# Fitting a nanobody to the ribonuclease P protein component

The site on this target, the ribonuclease P protein component from Gammaproteobacteria, mixes exposed hydrophobic side chains with lysines and arginines. A binder has to cover the greasy surface without burying the neighbouring positive charges unpaired. The binder here was a nanobody of 120 residues.

Target sequence: MPVKQAFSSEVRLLTADDFTQVFQNGCCKAGDNAFLLLARHNQLEQPRLGLVIAKKQLKRAVDRNRVKRIARESFRHQLQALAGVDVVVLCRSGAFGLDKAEIRHHMNRLFDKIVRLNNP

Starting nanobody: QVQLQESGGGLVQAGGSLRLSCAASGSISSIFVEGWYRQAPGKQRELLASIEIAGGTDYADSVKDRFTISRDNAKNTVYLQINSLKPEDTAVYYCNSKKAVRGEREEEYWGQGTQVTVSS

Predicted starting complex, target first:
Amino acid sequence: MPVKQAFSSEVRLLTADDFTQVFQNGCCKAGDNAFLLLARHNQLEQPRLGLVIAKKQLKRAVDRNRVKRIARESFRHQLQALAGVDVVVLCRSGAFGLDKAEIRHHMNRLFDKIVRLNNP
Amino acid sequence: QVQLQESGGGLVQAGGSLRLSCAASGSISSIFVEGWYRQAPGKQRELLASIEIAGGTDYADSVKDRFTISRDNAKNTVYLQINSLKPEDTAVYYCNSKKAVRGEREEEYWGQGTQVTVSS
Repeated sequence: MPVKQAFSSEVRLLTADDFTQVFQNGCCKAGDNAFLLLARHNQLEQPRLGLVIAKKQLKRAVDRNRVKRIARESFRHQLQALAGVDVVVLCRSGAFGLDKAEIRHHMNRLFDKIVRLNNP
Repeated sequence: QVQLQESGGGLVQAGGSLRLSCAASGSISSIFVEGWYRQAPGKQRELLASIEIAGGTDYADSVKDRFTISRDNAKNTVYLQINSLKPEDTAVYYCNSKKAVRGEREEEYWGQGTQVTVSS
């Protein structure tokens, strides 16, 4: 029997190839001035999340980490609705200067759009 | 690894135009943003324009009315159209790409640069 896998590794995109599959073989996307979410169907039972919060959009690590935490929070609230879907979150220029409530609003709205696009 | 090759620089009179090209090769499928920078002698390298995987663009205020970034996905080539050139635009122009890698990290790659010289 294998050692118990960490919960986070089962729901995270781990390799460059994982990101490649979303970038090249995506099924849908949702975006606004702050963020872009790209999605694809996976062959798994669980959803997975990848985060690419580039330094060029948010130069301070504290700001990037805040976005990452809120993105993971929003994703976690949608685990069942996102079953079988990989999602990558990217920052856009509009993410600069957003507070926690604004980031959460954008993230929740965009994840909701991804859910709707995958459950018509 | 990613290889970037710039071309299209040269000598041009003030008021003229050039189109710079950046061809990408290698393991390029997880590139998520590409950009153009320039560096004049004795000055810091400055970001001019960027384009992200879904086509969103950003420009430095100093060039936004004169420069246009674009991408040909079939050729894996990013262009920078530089119009209404001024002597102060004289610099080495570099393309840059960032790709998603393991651990939610990014790797950054640079081209060798192409010289643009604007004469009065």

All structures and binding effects described here were computed, and none was measured. Numbering runs sequentially along each chain and follows no antibody scheme. Each round made a swap in the nanobody and compared it with the reference, the best design so far; only a swap that improved predicted binding was carried forward.

## Round 1: E106N

E106, in CDR3, packed against the target's A54. With asparagine there, predicted binding was sharply reduced. The complex could not be modelled reliably, so the new contacts are unknown. The shorter side chain may have lacked the reach to cover that part of the target.

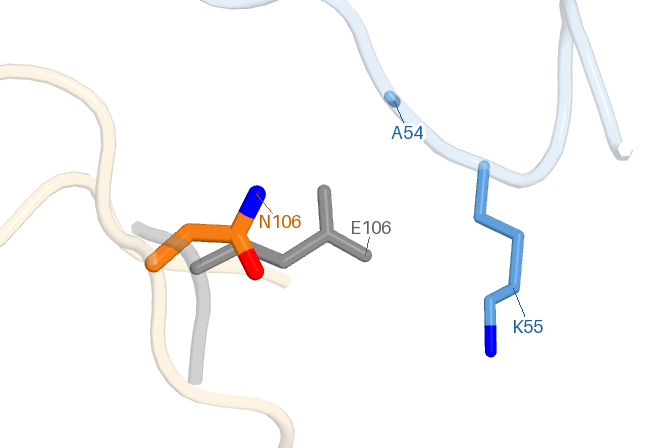
Close-up of E106N with target A54 and K55, showing the old side chain in gray, the new one in orange and target residues in blue. Dashes in these pictures mark polar contacts in a single prediction; the text counts only contacts that most of the models share.

## Round 2: D58A

In CDR2, D58 formed a salt bridge with target K56 and a hydrogen bond with target S93. Swapping it for alanine reduced predicted binding and left the placement of the nanobody uncertain. A methyl group can make neither interaction, which probably explains the loss.

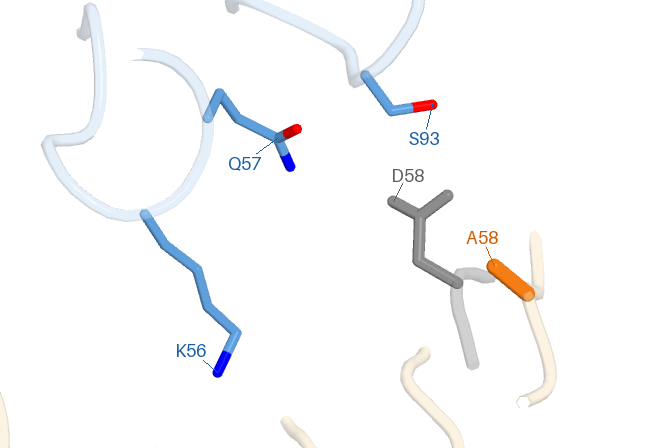
D58A with target K56, Q57 and S93.

## Round 3: I53T

I53, also in CDR2, only grazed the target's F23, L36, L38 and L90. Predicted binding was nevertheless greatly reduced by threonine, and no trustworthy arrangement emerged. Those neighbours are all hydrophobic, so a smaller side chain bearing a hydroxyl probably suited them poorly.

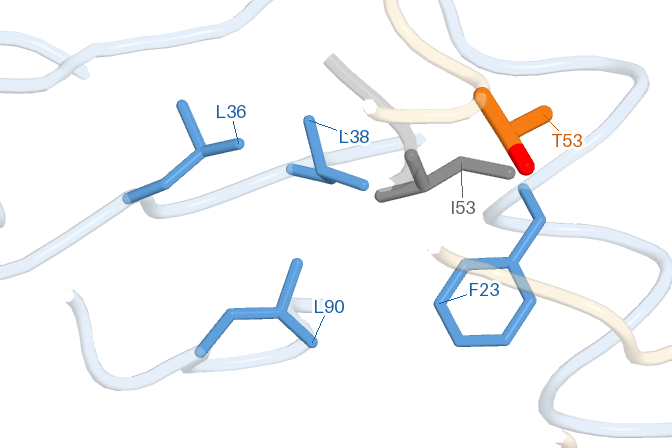
I53T with target F23, L36, L38 and L90.

## Round 4: R102G

R102, in CDR3, brushed target L14, T15 and A16. Glycine greatly improved predicted binding, and this design became the reference. G102 lay lightly against the same residues and also target L13 and F19. Removing a bulky, positive side chain may have let the loop settle closer, with glycine's flexible backbone easing the fit.

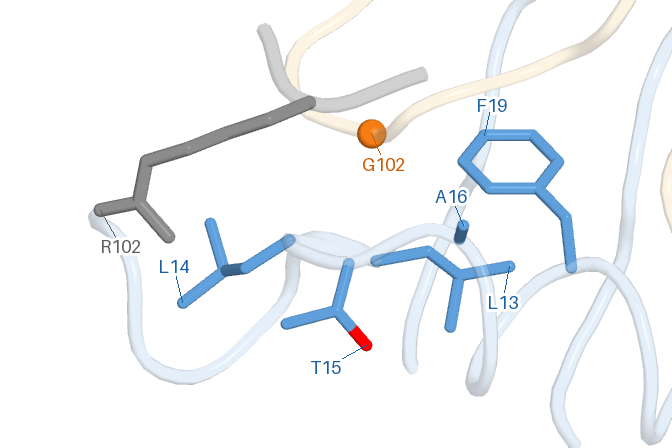
R102G with target L13, L14, T15, A16 and F19.

## Round 5: S50I

The CDR2 residue S50 was hydrogen-bonded to target K56. Isoleucine in its place reduced predicted binding. It made only faint contact with target Q57, while the nanobody's V33 lost its packing on target K56 and the nanobody's A54 left target L36. The lysine apparently needed a small polar partner here.

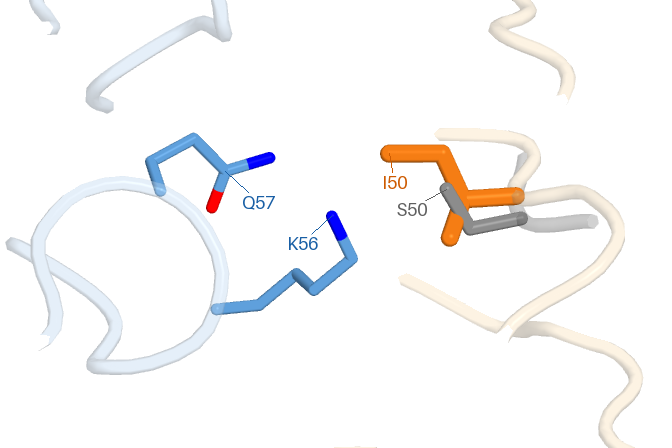
S50I with target K56 and Q57.

## Round 6: F32I

F32, in CDR1, packed against target F23, V52, A54 and L90. Predicted binding was reduced with isoleucine, which kept the other partners but missed target A54. Nanobody V33 and A100 also lost packing on target K56 and F23, respectively, and nanobody S29 lost a backbone hydrogen bond to target Q24. The broad ring seems to have filled this patch better than a branched chain could.

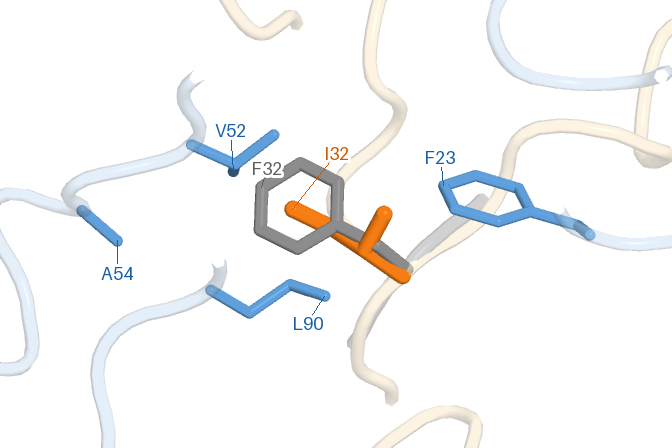
F32I with target F23, V52, A54 and L90.

## Round 7: I31W

I31, in CDR1, had only slight contact with target F23. Tryptophan caused a large reduction in predicted binding and found no stable partner on the target. Nanobody S29 moved from target T20 to Q24, nanobody S30 picked up T20, and nanobody A100 left target F23. This suggests that the large ring displaced the loop.

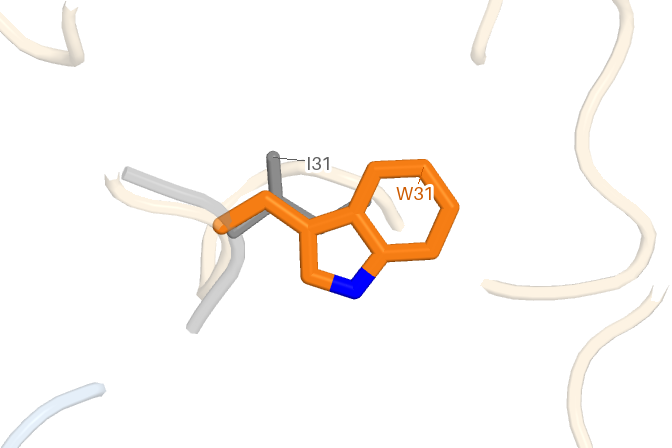
I31W, with no target residue near enough to be drawn.

## Round 8: G103P

G103, in CDR3, formed a main-chain hydrogen bond with the backbone of target L13. Predicted binding was reduced when proline replaced it. P103 packed on target L14, but the hydrogen bond vanished, and nanobody F32, V33 and A100 lost some packing. Proline has no amide hydrogen and restricts the backbone, and either property could have broken the pairing.

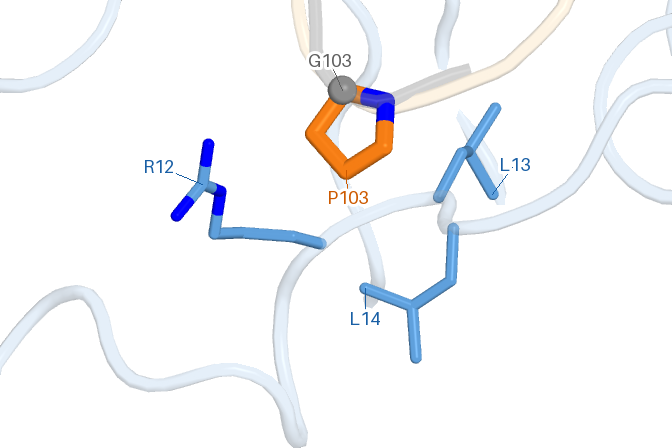
G103P with target R12, L13 and L14.

## Round 9: S30V

S30, in CDR1, rested against target F23. The swap to valine strongly reduced predicted binding. V30 packed on target F19 and T20 instead, and nanobody S29 lost its packing on T20. Space here was probably too tight for a branched side chain, even a hydrophobic one.

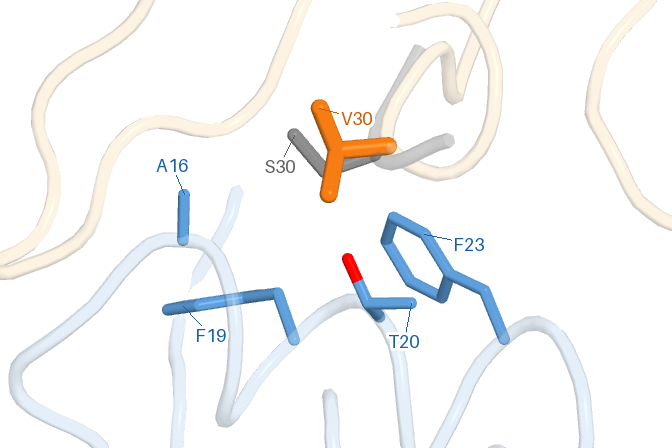
S30V with target A16, F19, T20 and F23.

## Round 10: S30Y

The same serine, lying against target F23, was next swapped for tyrosine. Predicted binding was heavily reduced, and the model gave no dependable complex. Together with valine, this suggested a size limit at position 30.

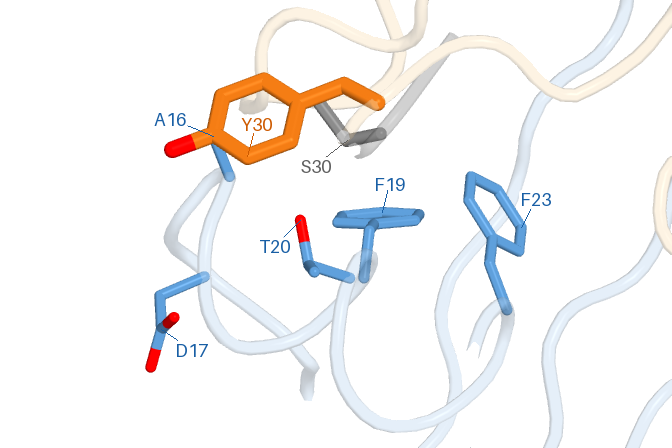
S30Y with target A16, D17, F19, T20 and F23.

## Round 11: G102S

G102 lightly touched target L13 through A16, and F19. Serine reduced predicted binding. It no longer touched target A16, although nanobody V101 gained a backbone hydrogen bond to that residue. Nanobody S29 lost its bond to target Q24, and nanobody A100 its packing on target F23. Even a small side chain seems to have shifted the loop.

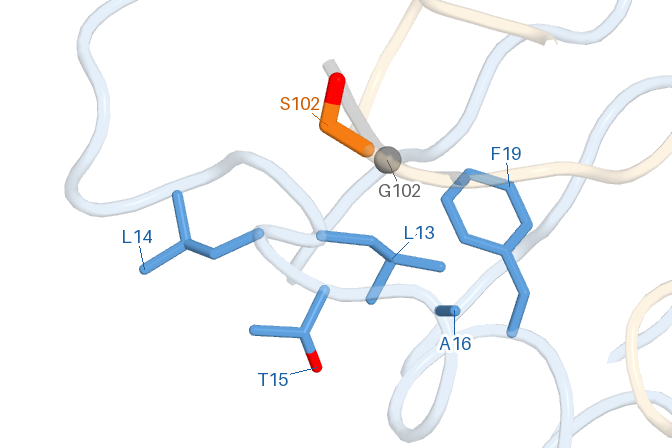
G102S with target L13, L14, T15, A16 and F19.

## Round 12: E106Y

E106 still packed on target A54. With tyrosine, predicted binding was improved, and the reference now carried R102G+E106Y. Y106 covered target V52 and A54 and hydrogen-bonded to the backbone of target K55. Nanobody K98 gained packing on target A54, while nanobody A100 lost target F23. The gain probably came from a long side chain offering both a nonpolar face and a polar tip.

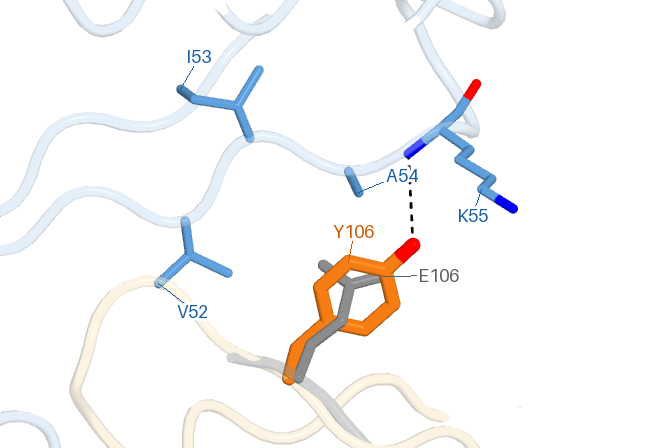
E106Y with target V52, I53, A54 and K55.

## Round 13: G102R

This swap put arginine back in place of G102, which skimmed the target around L13 to F19. A large reduction in predicted binding followed. R102 packed on target L14 and nanobody A100 regained target F23, but nanobody E104 lost its salt bridge to target K68. As in round 4, arginine appeared to keep the loop from seating well.

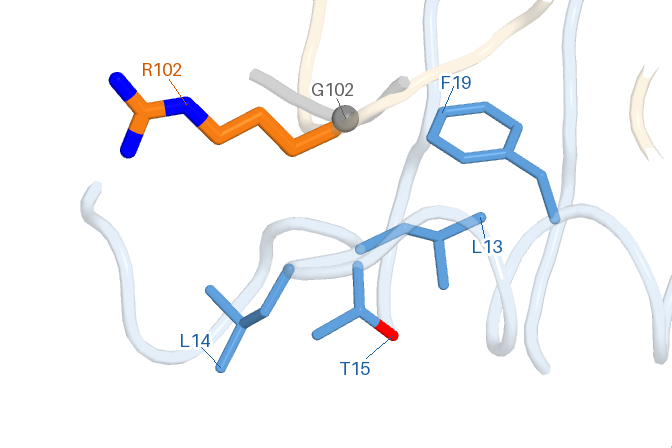
G102R with target L13, L14, T15 and F19.

## Round 14: Y106S

Y106 lay across target V52 and A54 and bonded to the backbone of target K55. Shortening it to serine reduced predicted binding. S106 held no lasting contact with the target, so a hydroxyl was apparently of little use without the ring to carry it there.

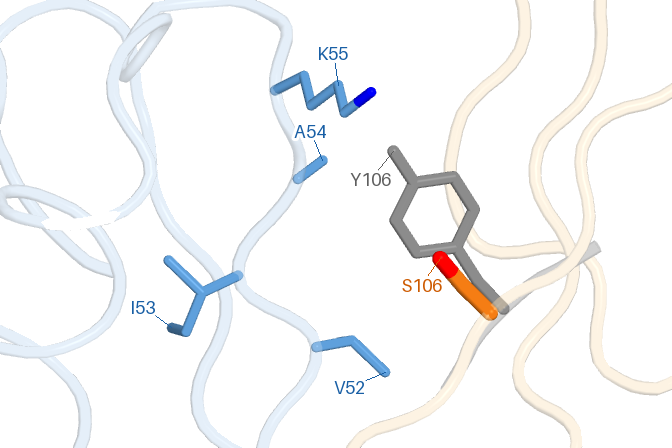
Y106S with target V52, I53, A54 and K55.

## Round 15: S29L

S29, in CDR1, packed on target T20 and hydrogen-bonded to it. Leucine left predicted binding essentially unchanged, so the reference kept serine. L29 packed on target T20 and Q24 and made a backbone hydrogen bond to Q24, which may have offset the lost bond to T20.

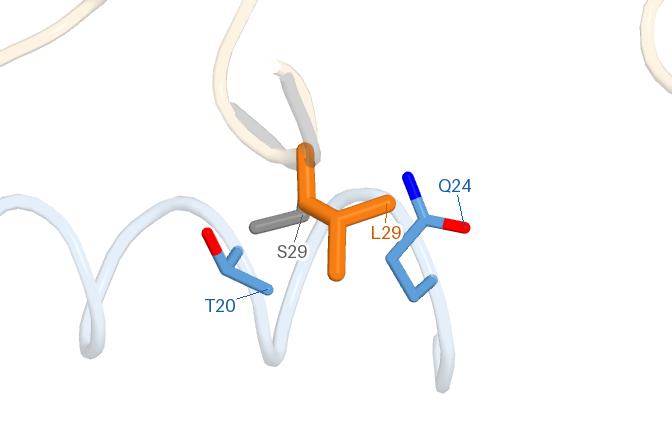
S29L with target T20 and Q24.

## Round 16: E104W

E104, in CDR3, packed on target L51 and K68 and formed salt bridges with target K68 and R72. Predicted binding was severely reduced by tryptophan, with no credible placement of the nanobody. A bulky neutral ring probably crowded the site and left those positive charges unpaired.

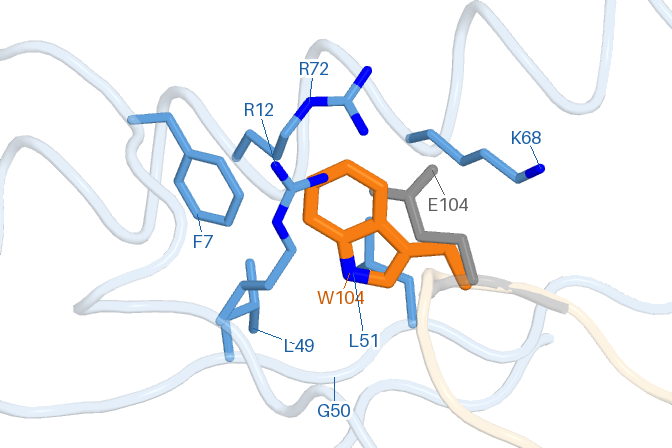
E104W with target residues including L51, K68 and R72.

## Round 17: S29D

S29, packed against and hydrogen-bonded to target T20, was swapped for aspartate. Predicted binding stayed about the same, and the swap was not kept. D29 retained the packing on T20 and made a backbone hydrogen bond to target Q24. Like leucine, it suggested that serine's bond to T20 was dispensable.

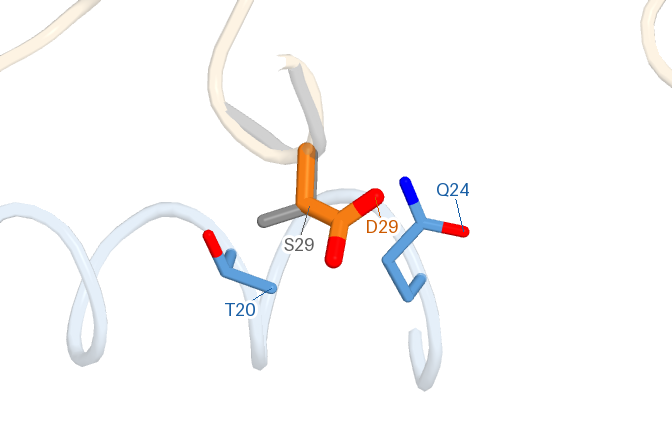
S29D with target T20 and Q24.

## The resulting design

The best design overall carried R102G+E106Y. Its predicted binding was greatly improved over the start, and its interface was modelled with confidence.

Final nanobody: QVQLQESGGGLVQAGGSLRLSCAASGSISSIFVEGWYRQAPGKQRELLASIEIAGGTDYADSVKDRFTISRDNAKNTVYLQINSLKPEDTAVYYCNSKKAVGGERYEEYWGQGTQVTVSS

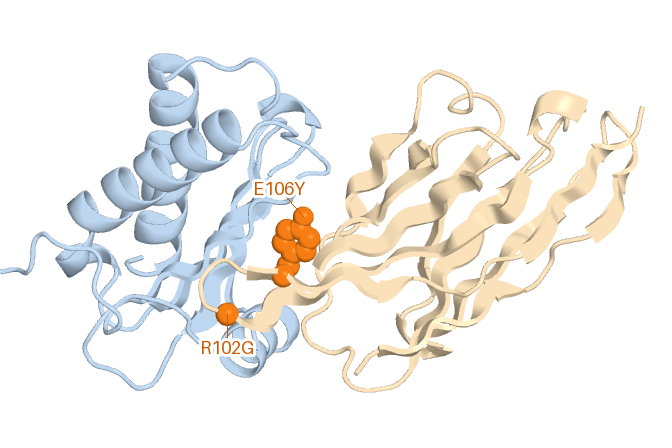
The whole final complex, with the target in pale blue, the nanobody in pale orange and the side chains that differ from the start as orange spheres.

## What this target wants from a binder

The predictions favored hydrophobic cover over target F23, V52, A54 and L90, supplied by the nanobody's aromatic F32 and nonpolar I53. At nanobody position 106, they favored tyrosine, which could both pack and reach the backbone of target K55.

The target's basic residues were best met by acidic or polar partners: nanobody E104 for target K68 and R72, and nanobody S50 for target K56, with nanobody D58 nearby bonding to target S93. Nanobody E52 paired with target R92, though it was never varied.

Elsewhere, the predictions favored small nanobody residues: glycine at 102 and 103, beside the target loop around L13, and serine at 30. Position 29 tolerated both leucine and aspartate. The changes they disfavored were added bulk at 30, 31 or 102, proline at 103, short side chains at 106, smaller ones at 32 or 53, and hydrophobic replacements for the polar partners at 50, 58 and 104.